Substitutions in a minibinder against a phage tail assembly protein

The target was a phage tail assembly protein from Duodenibacillus massiliensis.

Target sequence: MNVVHKLLRPVAFEDKTYDMIPLDLDSLSGRDIKEAKKEFDLANPRKVSMVLSADTDFAAFLAARASKLPVELFDYIPAPDYVAITQAVINYLLFSGWAEAEAQAIKQAKLTVEKEQAEATSTKE

Starting binder sequence: SDLVERLSRELREAIERLRRQGDEESERKARYLEFILELLEEKSQEAKQSGDKEEARRVLANIAEQLSTIVFIAQQKIREAEERASN

This is the structural model for those sequences.
Amino acid sequence: MNVVHKLLRPVAFEDKTYDMIPLDLDSLSGRDIKEAKKEFDLANPRKVSMVLSADTDFAAFLAARASKLPVELFDYIPAPDYVAITQAVINYLLFSGWAEAEAQAIKQAKLTVEKEQAEATSTKE
Amino acid sequence: SDLVERLSRELREAIERLRRQGDEESERKARYLEFILELLEEKSQEAKQSGDKEEARRVLANIAEQLSTIVFIAQQKIREAEERASN
Repeated sequence: MNVVHKLLRPVAFEDKTYDMIPLDLDSLSGRDIKEAKKEFDLANPRKVSMVLSADTDFAAFLAARASKLPVELFDYIPAPDYVAITQAVINYLLFSGWAEAEAQAIKQAKLTVEKEQAEATSTKE
Repeated sequence: SDLVERLSRELREAIERLRRQGDEESERKARYLEFILELLEEKSQEAKQSGDKEEARRVLANIAEQLSTIVFIAQQKIREAEERASN
């Protein structure tokens, strides 16, 4: 999905002024996902996100990669623009198949832990 | 009475409305949302059974935030589908 989001007002950041954010979500690679997750974890070391596909903070890191802009810029855009952009990312994740894949991976990890716990209990006897 | 249960109910109702649209795209969206709803409901039950009440509150707040976002997006998809049907 390629969207050009016009900002409610121009934003100056570092030595540039931005009046729109170009989102090319279809350009995101597996590397972009991995790097966004690393950056998200570093910035939010205590946050445990239940589902990344619906996490607004994670969505901002993906938006930065989809726009090829610094993630810090998103701290300075008007709040309605931030909400609109992060919701566009979450909508993409929910309906591109990634949310289903994330849910399945979480379910499989839970089944593995339950099997290991059952085996550990049997060993103690 | 609790926020996670109310939001889960709202999302389930939105999923049903998407399924009633009858087309394959709406059914695909409903299926994805149902997977996420089931996961979040399961995690909410696990949190409620935890012995760490402060951790449980943090987890339930995170689940409620994520459910609220998903409900909003699902309602947008329903409005879009209803607009197409009226044209």

All structures and binding effects described here were computed, and would need to be confirmed by experiment.

1. F35K + I63W was predicted to destabilize the complex severely. In the starting binder, which served as the parent sequence, F35 on helix 2 rested against target E100, and I63 on helix 3 against M50 in a target loop. The variant could not be placed reliably on the target. Tryptophan may have been too bulky beside the methionine, but its effect could not be separated from that of the new lysine. Neither substitution was kept.

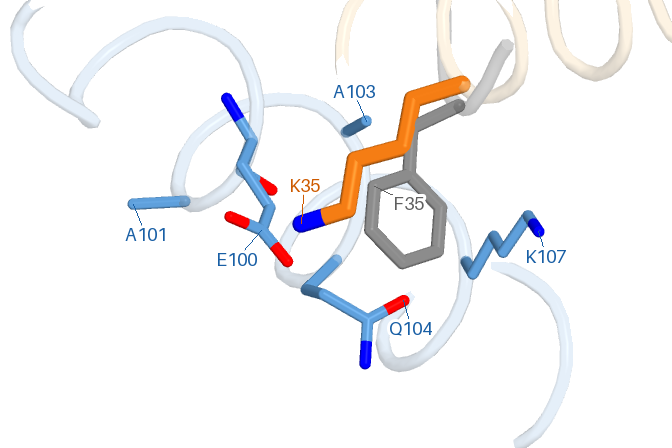
F35K near target E100, A103 and K107, with the variant superposed on the parent pose (old side chain gray, new side chain orange, target residues blue). Here and below, any dashes link polar atoms that lie close in one sampled model; only those that persist from model to model count as bonds in the text.

2. With N62K + Q66L, the modelled interface deteriorated. Both binder residues lay on helix 3, facing a target loop. N62 had touched target M50 and hydrogen-bonded to its backbone, while Q66 had hydrogen-bonded to target S49 and the V51 backbone and packed against V51 and A54. The variant's binding mode was uncertain. Leucine has no polar side-chain group and lysine is longer than asparagine, so either could have disturbed this network. The pair was discarded.

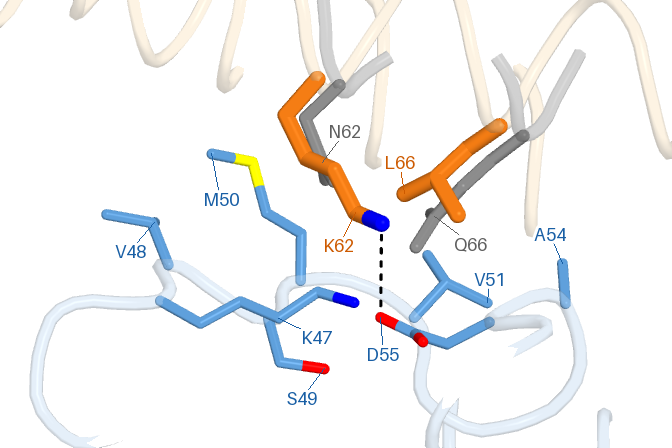
N62K + Q66L beside the target loop from K47 to V51, with A54 and D55.

3. K43Y was expected to reduce affinity. The lysine, on binder helix 2, had lain against target M50, presumably using the nonpolar stem of its side chain. No dependable pose emerged for the tyrosine variant, so the contacts offered no explanation, and the parent sequence was unchanged.

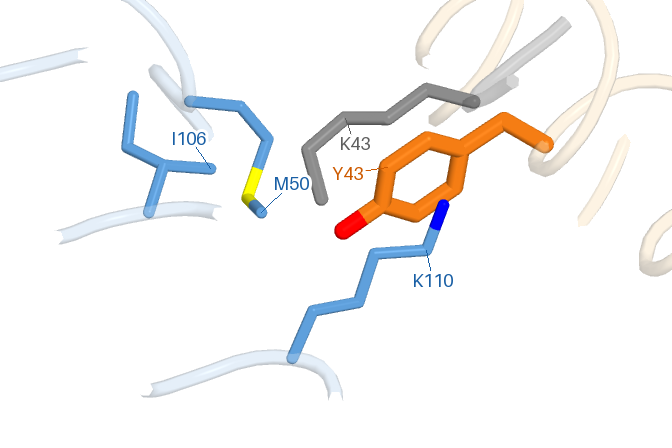
K43Y with target M50, I106 and K110.

4. I63L + F72H was predicted to destabilize the complex. On binder helix 3, I63 had contacted target M50 and F72 had contacted target Q87. Leucine retains the size of isoleucine but branches differently, and histidine offers a smaller, more polar ring than phenylalanine. Either might have loosened the packing, although the variant's position was too uncertain to tell. Both were dropped.

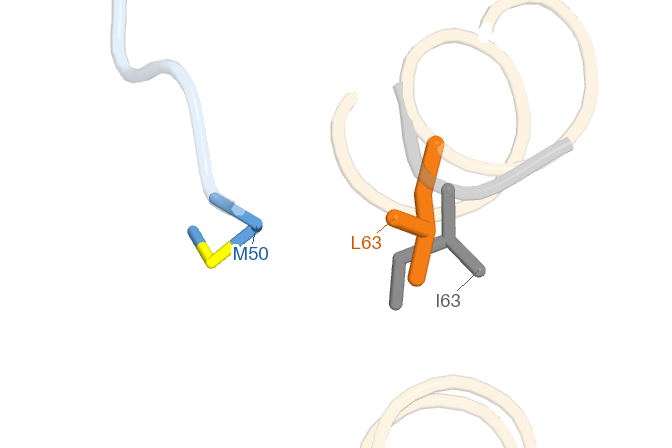
I63L next to target M50.

5. R28F + Q66E was expected to reduce affinity sharply. R28, on binder helix 2, had made no consistent contact with the target, whereas Q66 had bonded to target S49 and V51. Glutamate resembles glutamine in shape, but carries a negative charge and lacks the amide hydrogen-bond donor. That was a plausible cause, though the pose was unresolved and a contribution from R28F could not be excluded. Neither was retained.

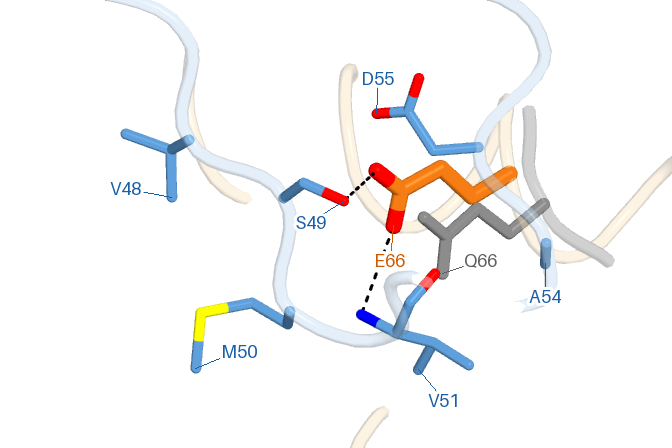
Q66E with target residues V48 to V51, A54 and D55.

6. I36N left the modelled interface about as favorable as before. The isoleucine on binder helix 2 had packed against target A99, while the asparagine only grazed target V51, S53, L94 and A99. Tolerance of a polar residue suggested that this hydrophobic contact contributed little. With no clear gain, the parent sequence kept I36.

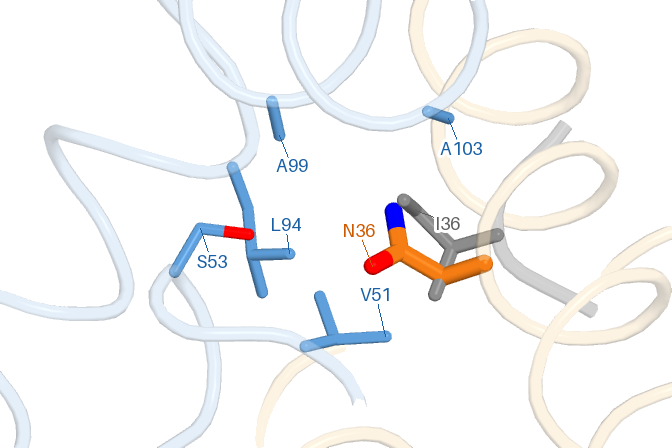
I36N among target V51, S53, L94, A99 and A103.

7. The modelled interface deteriorated markedly with Q66W + K77S. These positions lay well apart on binder helix 3, with Q66 at the target loop and K77 hydrogen-bonded to target N91 and resting on F95. No reliable placement was obtained. Tryptophan cannot reproduce the shape and bonding of glutamine, and serine was probably too short to replace the lysine, so both sites may have suffered. The variant was set aside.

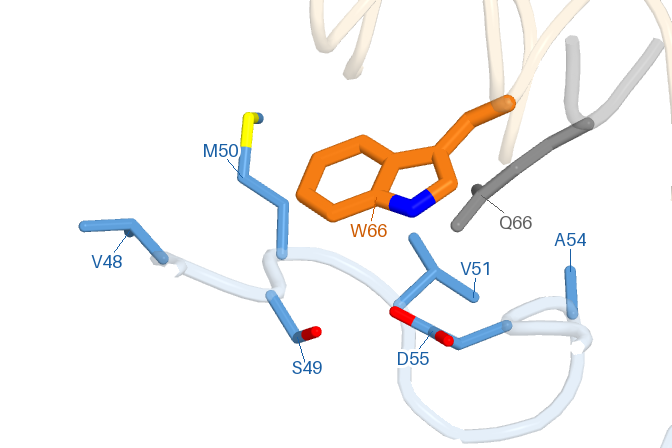
Q66W alongside target S49, M50, V51, A54 and D55.

8. Q66R was predicted to destabilize the complex strongly. The variant had no well-defined binding mode, and here the effect could be assigned to binder position 66 alone. Arginine can donate hydrogen bonds, but it is longer than glutamine and positively charged. Polarity by itself thus appeared insufficient, and the site formed by target S49, V51 and A54 seemed to suit a neutral amide of glutamine's reach. Q66 stayed in place.

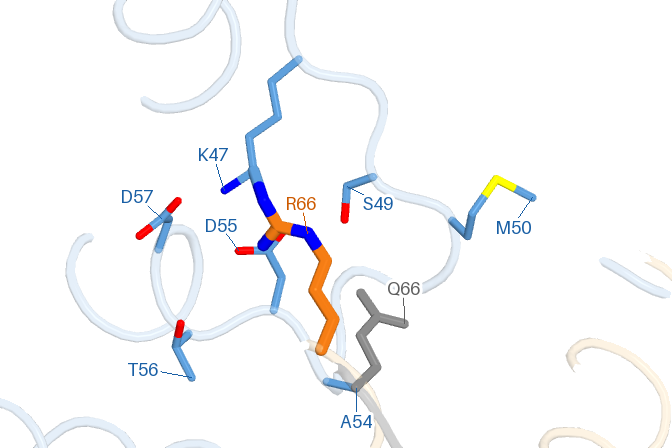
Q66R near target K47, S49, M50 and A54 to D57.

9. Q66Y + T69L was expected to hurt binding. T69, about a turn beyond Q66 on binder helix 3, had packed against target I90. Leucine could in principle suit that nonpolar neighbor, but it came with a rigid aromatic ring in place of the loop-binding glutamine. The pose was ambiguous and the individual effects remained unknown. Neither substitution was carried forward.

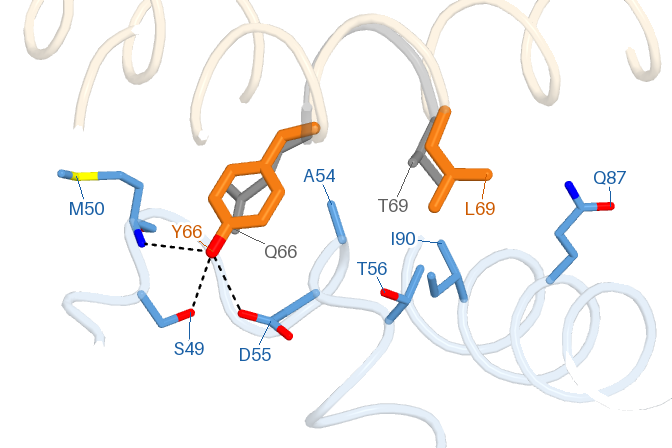
Q66Y + T69L with target S49, M50, A54, D55, Q87 and I90.

10. A large loss of affinity was predicted for K43L + F72Q. The variant removed the charge from the helix 2 residue beside target M50, and the aromatic ring from the helix 3 residue beside target Q87. Its placement was unreliable. As with F72H, a polar replacement for the phenylalanine accompanied a poorer prediction, but neither had been tested alone. The starting binder remained the parent sequence.

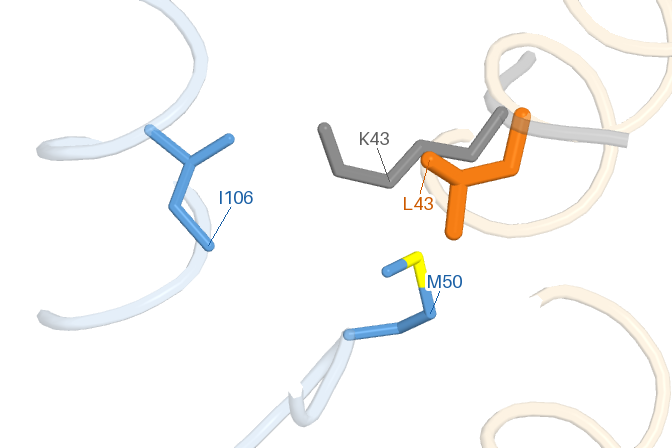
K43L near target M50 and I106, with the variant superposed on the parent pose.

11. Y32T was predicted to stabilize the complex substantially. The tyrosine on binder helix 2 had packed against target F95, G97 and E100, whereas the smaller threonine merely brushed target L94, A99 and E100. Elsewhere, binder N62 gained a hydrogen bond to the backbone of target V48. Since local contact decreased, one interpretation was that the large ring had hindered the binder from settling against the target. The Y32T variant became the parent sequence.

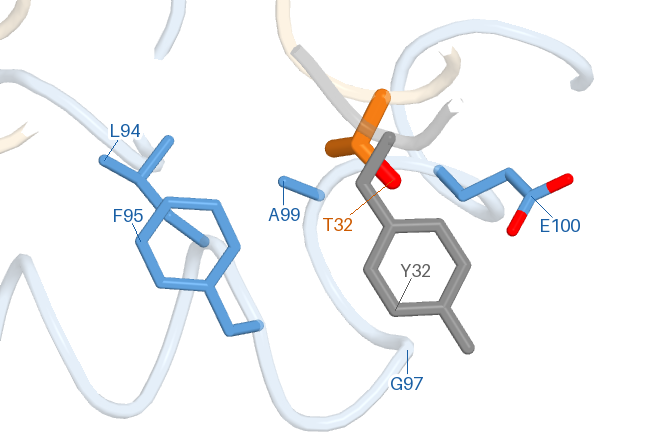
Y32T with target L94, F95, G97, A99 and E100.

12. L33Q + I73R was expected to reduce affinity greatly. L33 on binder helix 2 had contacted target F95, and I73 on helix 3 had nestled among target I90, N91, L94 and F95. No trustworthy pose was found for the variant. Bringing an amide and a charged group into this largely hydrophobic patch probably carried a desolvation cost, although the share of each was unknown. Both were rejected.

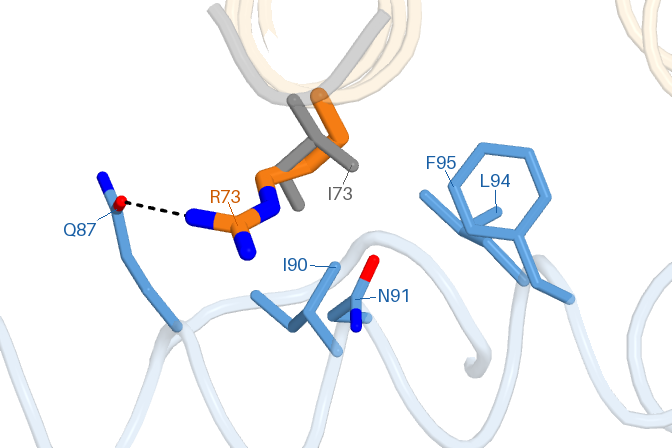
I73R facing target Q87, I90, N91, L94 and F95.

13. I73V was expected to hurt binding. The valine on binder helix 3 still packed against target N91, L94 and F95 but no longer reached I90. A new contact between binder T32 and target E100 evidently did not compensate. Valine is only one carbon smaller than isoleucine, which suggested that this site needed to be fully filled as well as hydrophobic. I73 was retained.

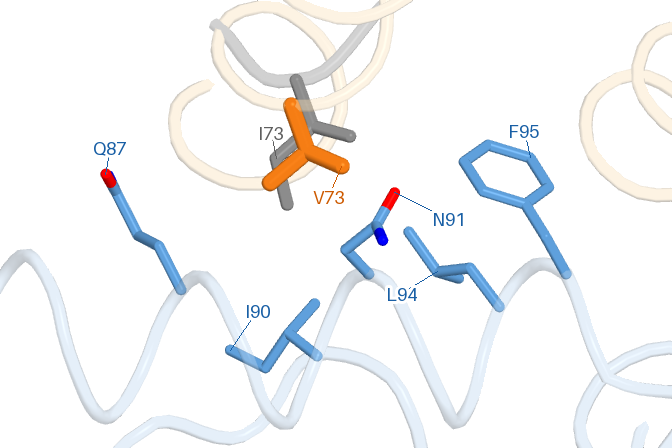
I73V with target Q87, I90, N91, L94 and F95.

14. The modelled interface deteriorated with L33I + K77L. Both new binder side chains still packed against target F95, but leucine could not form the lysine's hydrogen bond to target N91. Binder I73 also lost contact with N91, and binder L40 with target M50. In exchange, binder T32 hydrogen-bonded to target E100 and binder L39 touched target V51. Weaker engagement of N91 was a plausible explanation, although the altered branching at position 33 may also have mattered. The pair was not kept.

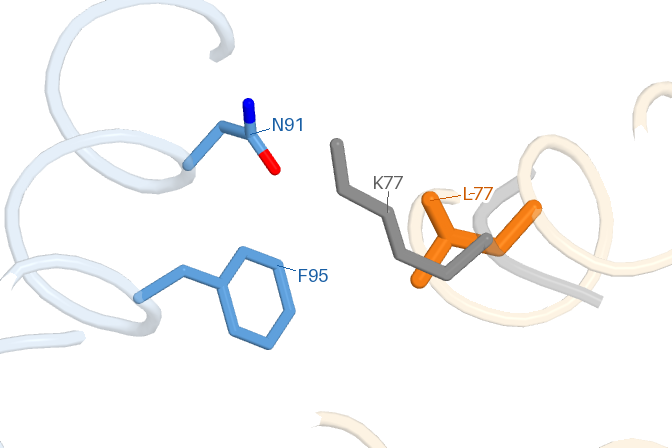
K77L beside target N91 and F95.

15. K43Y, now in the Y32T background, had no appreciable effect on predicted affinity. The tyrosine on binder helix 2 preserved the contact with target M50 and also reached target K110, while binder L40 lost its hold on M50. These changes may have offset each other. The same substitution had been unfavorable in the starting binder, so its effect appeared to depend on the surrounding sequence. The parent sequence kept K43.

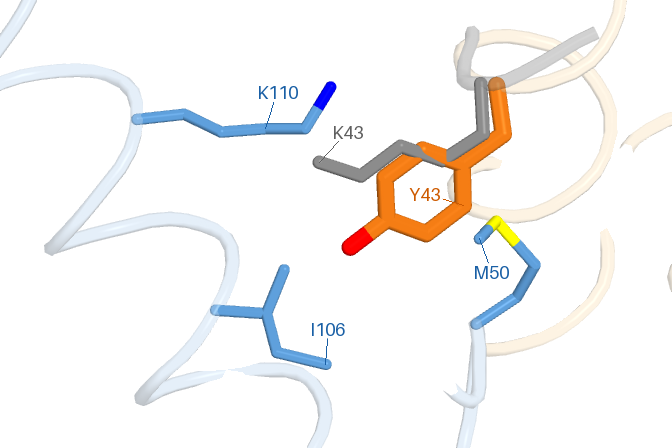
K43Y alongside target M50, I106 and K110.

16. Q66L was predicted to destabilize the complex. The leucine on binder helix 3 remained against target A54, but the hydrogen bonds to target S49 and the V51 backbone disappeared, as did the packing on V51. Binder L40 also lost contact with target M50. A nonpolar side chain of similar size thus seemed unable to hold the loop as glutamine did, consistent with the other variants at this position. The substitution was discarded.

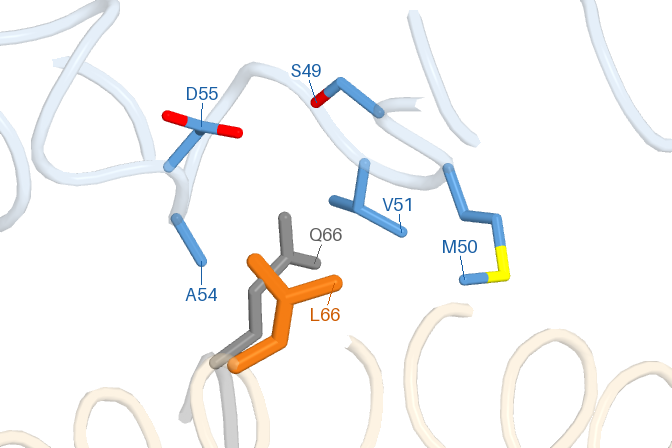
Q66L with target S49, M50, V51, A54 and D55.

17. With F35A + L39V, the modelled interface improved. Both substitutions made side chains on binder helix 2 smaller. In the parent sequence F35 had rested on target E100 and A103, whereas the alanine only skimmed target A103 and K107. V39 kept the leucine's contacts with target A103 and I106 and added K107, and binder N62 gained packing against target M50. Less bulk may have let the binder and target helices fit together better, though neither substitution could be credited individually. Both joined Y32T in the parent sequence.

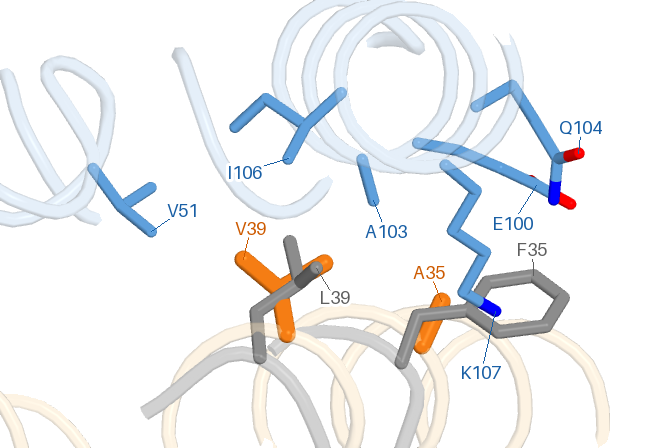
F35A + L39V with target V51, E100, A103, Q104, I106 and K107.

18. I70V was expected neither to help nor to hurt appreciably. The isoleucine on binder helix 3 had packed against target A54, which the valine scarcely reached. Binder V39 gained a contact with target V51, while binder N62 lost its hydrogen bond to the target V48 backbone. The shortening that had been unfavorable at position 73 was therefore tolerated here, perhaps because I70 made a more limited contact. It was not adopted.

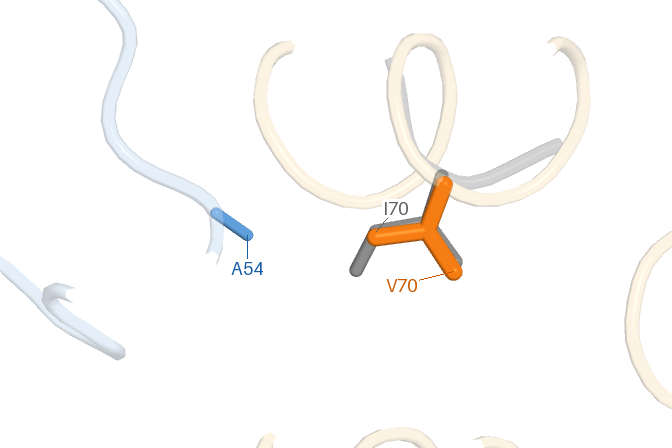
I70V next to target A54.

The best design overall carried Y32T + F35A + L39V. It was modelled with a confident interface and was predicted to bind much more favorably than the starting binder.

Final binder sequence: SDLVERLSRELREAIERLRRQGDEESERKARTLEAILEVLEEKSQEAKQSGDKEEARRVLANIAEQLSTIVFIAQQKIREAEERASN

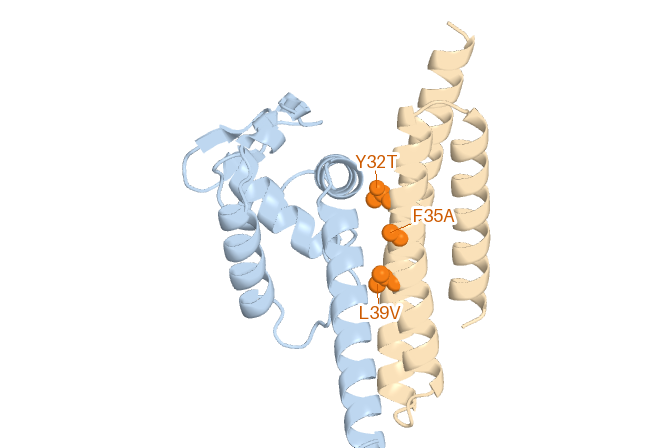
The whole final complex, with the target pale blue, the binder pale orange and the side chains that differ from the starting binder as orange spheres.

Against the target loop around M50, the predictions favored glutamine at binder position 66, hydrogen-bonded to the V51 backbone and packed against V51 and A54. Every variant that replaced it, whether with a charged, aliphatic or aromatic residue, fared worse. In the final model, binder N62 bonded to the target V48 backbone, and binder L40, K43, V59 and I63 provided nonpolar surface around M50.

At the target patch of I90, N91, L94 and F95, the predictions favored a fully sized hydrophobic residue, isoleucine, at binder position 73. They also supported keeping L33 against target F95, F72 against target Q87 and K77 bonded to target N91, although these binder residues were changed only in paired substitutions.

Along the target stretch from F95 to K107, smaller binder side chains were preferred: threonine at 32, and alanine at 35 together with valine at 39. The final model also had salt bridges from binder E38 to target K107 and from binder E42 and E46 to target K110, none of them tested by substitution. Binder positions 36 and 70 tolerated the changes tried. Overall, the predictions favored avoiding excess bulk on this part of helix 2, any replacement of Q66, and shorter or polar residues against the hydrophobic patch.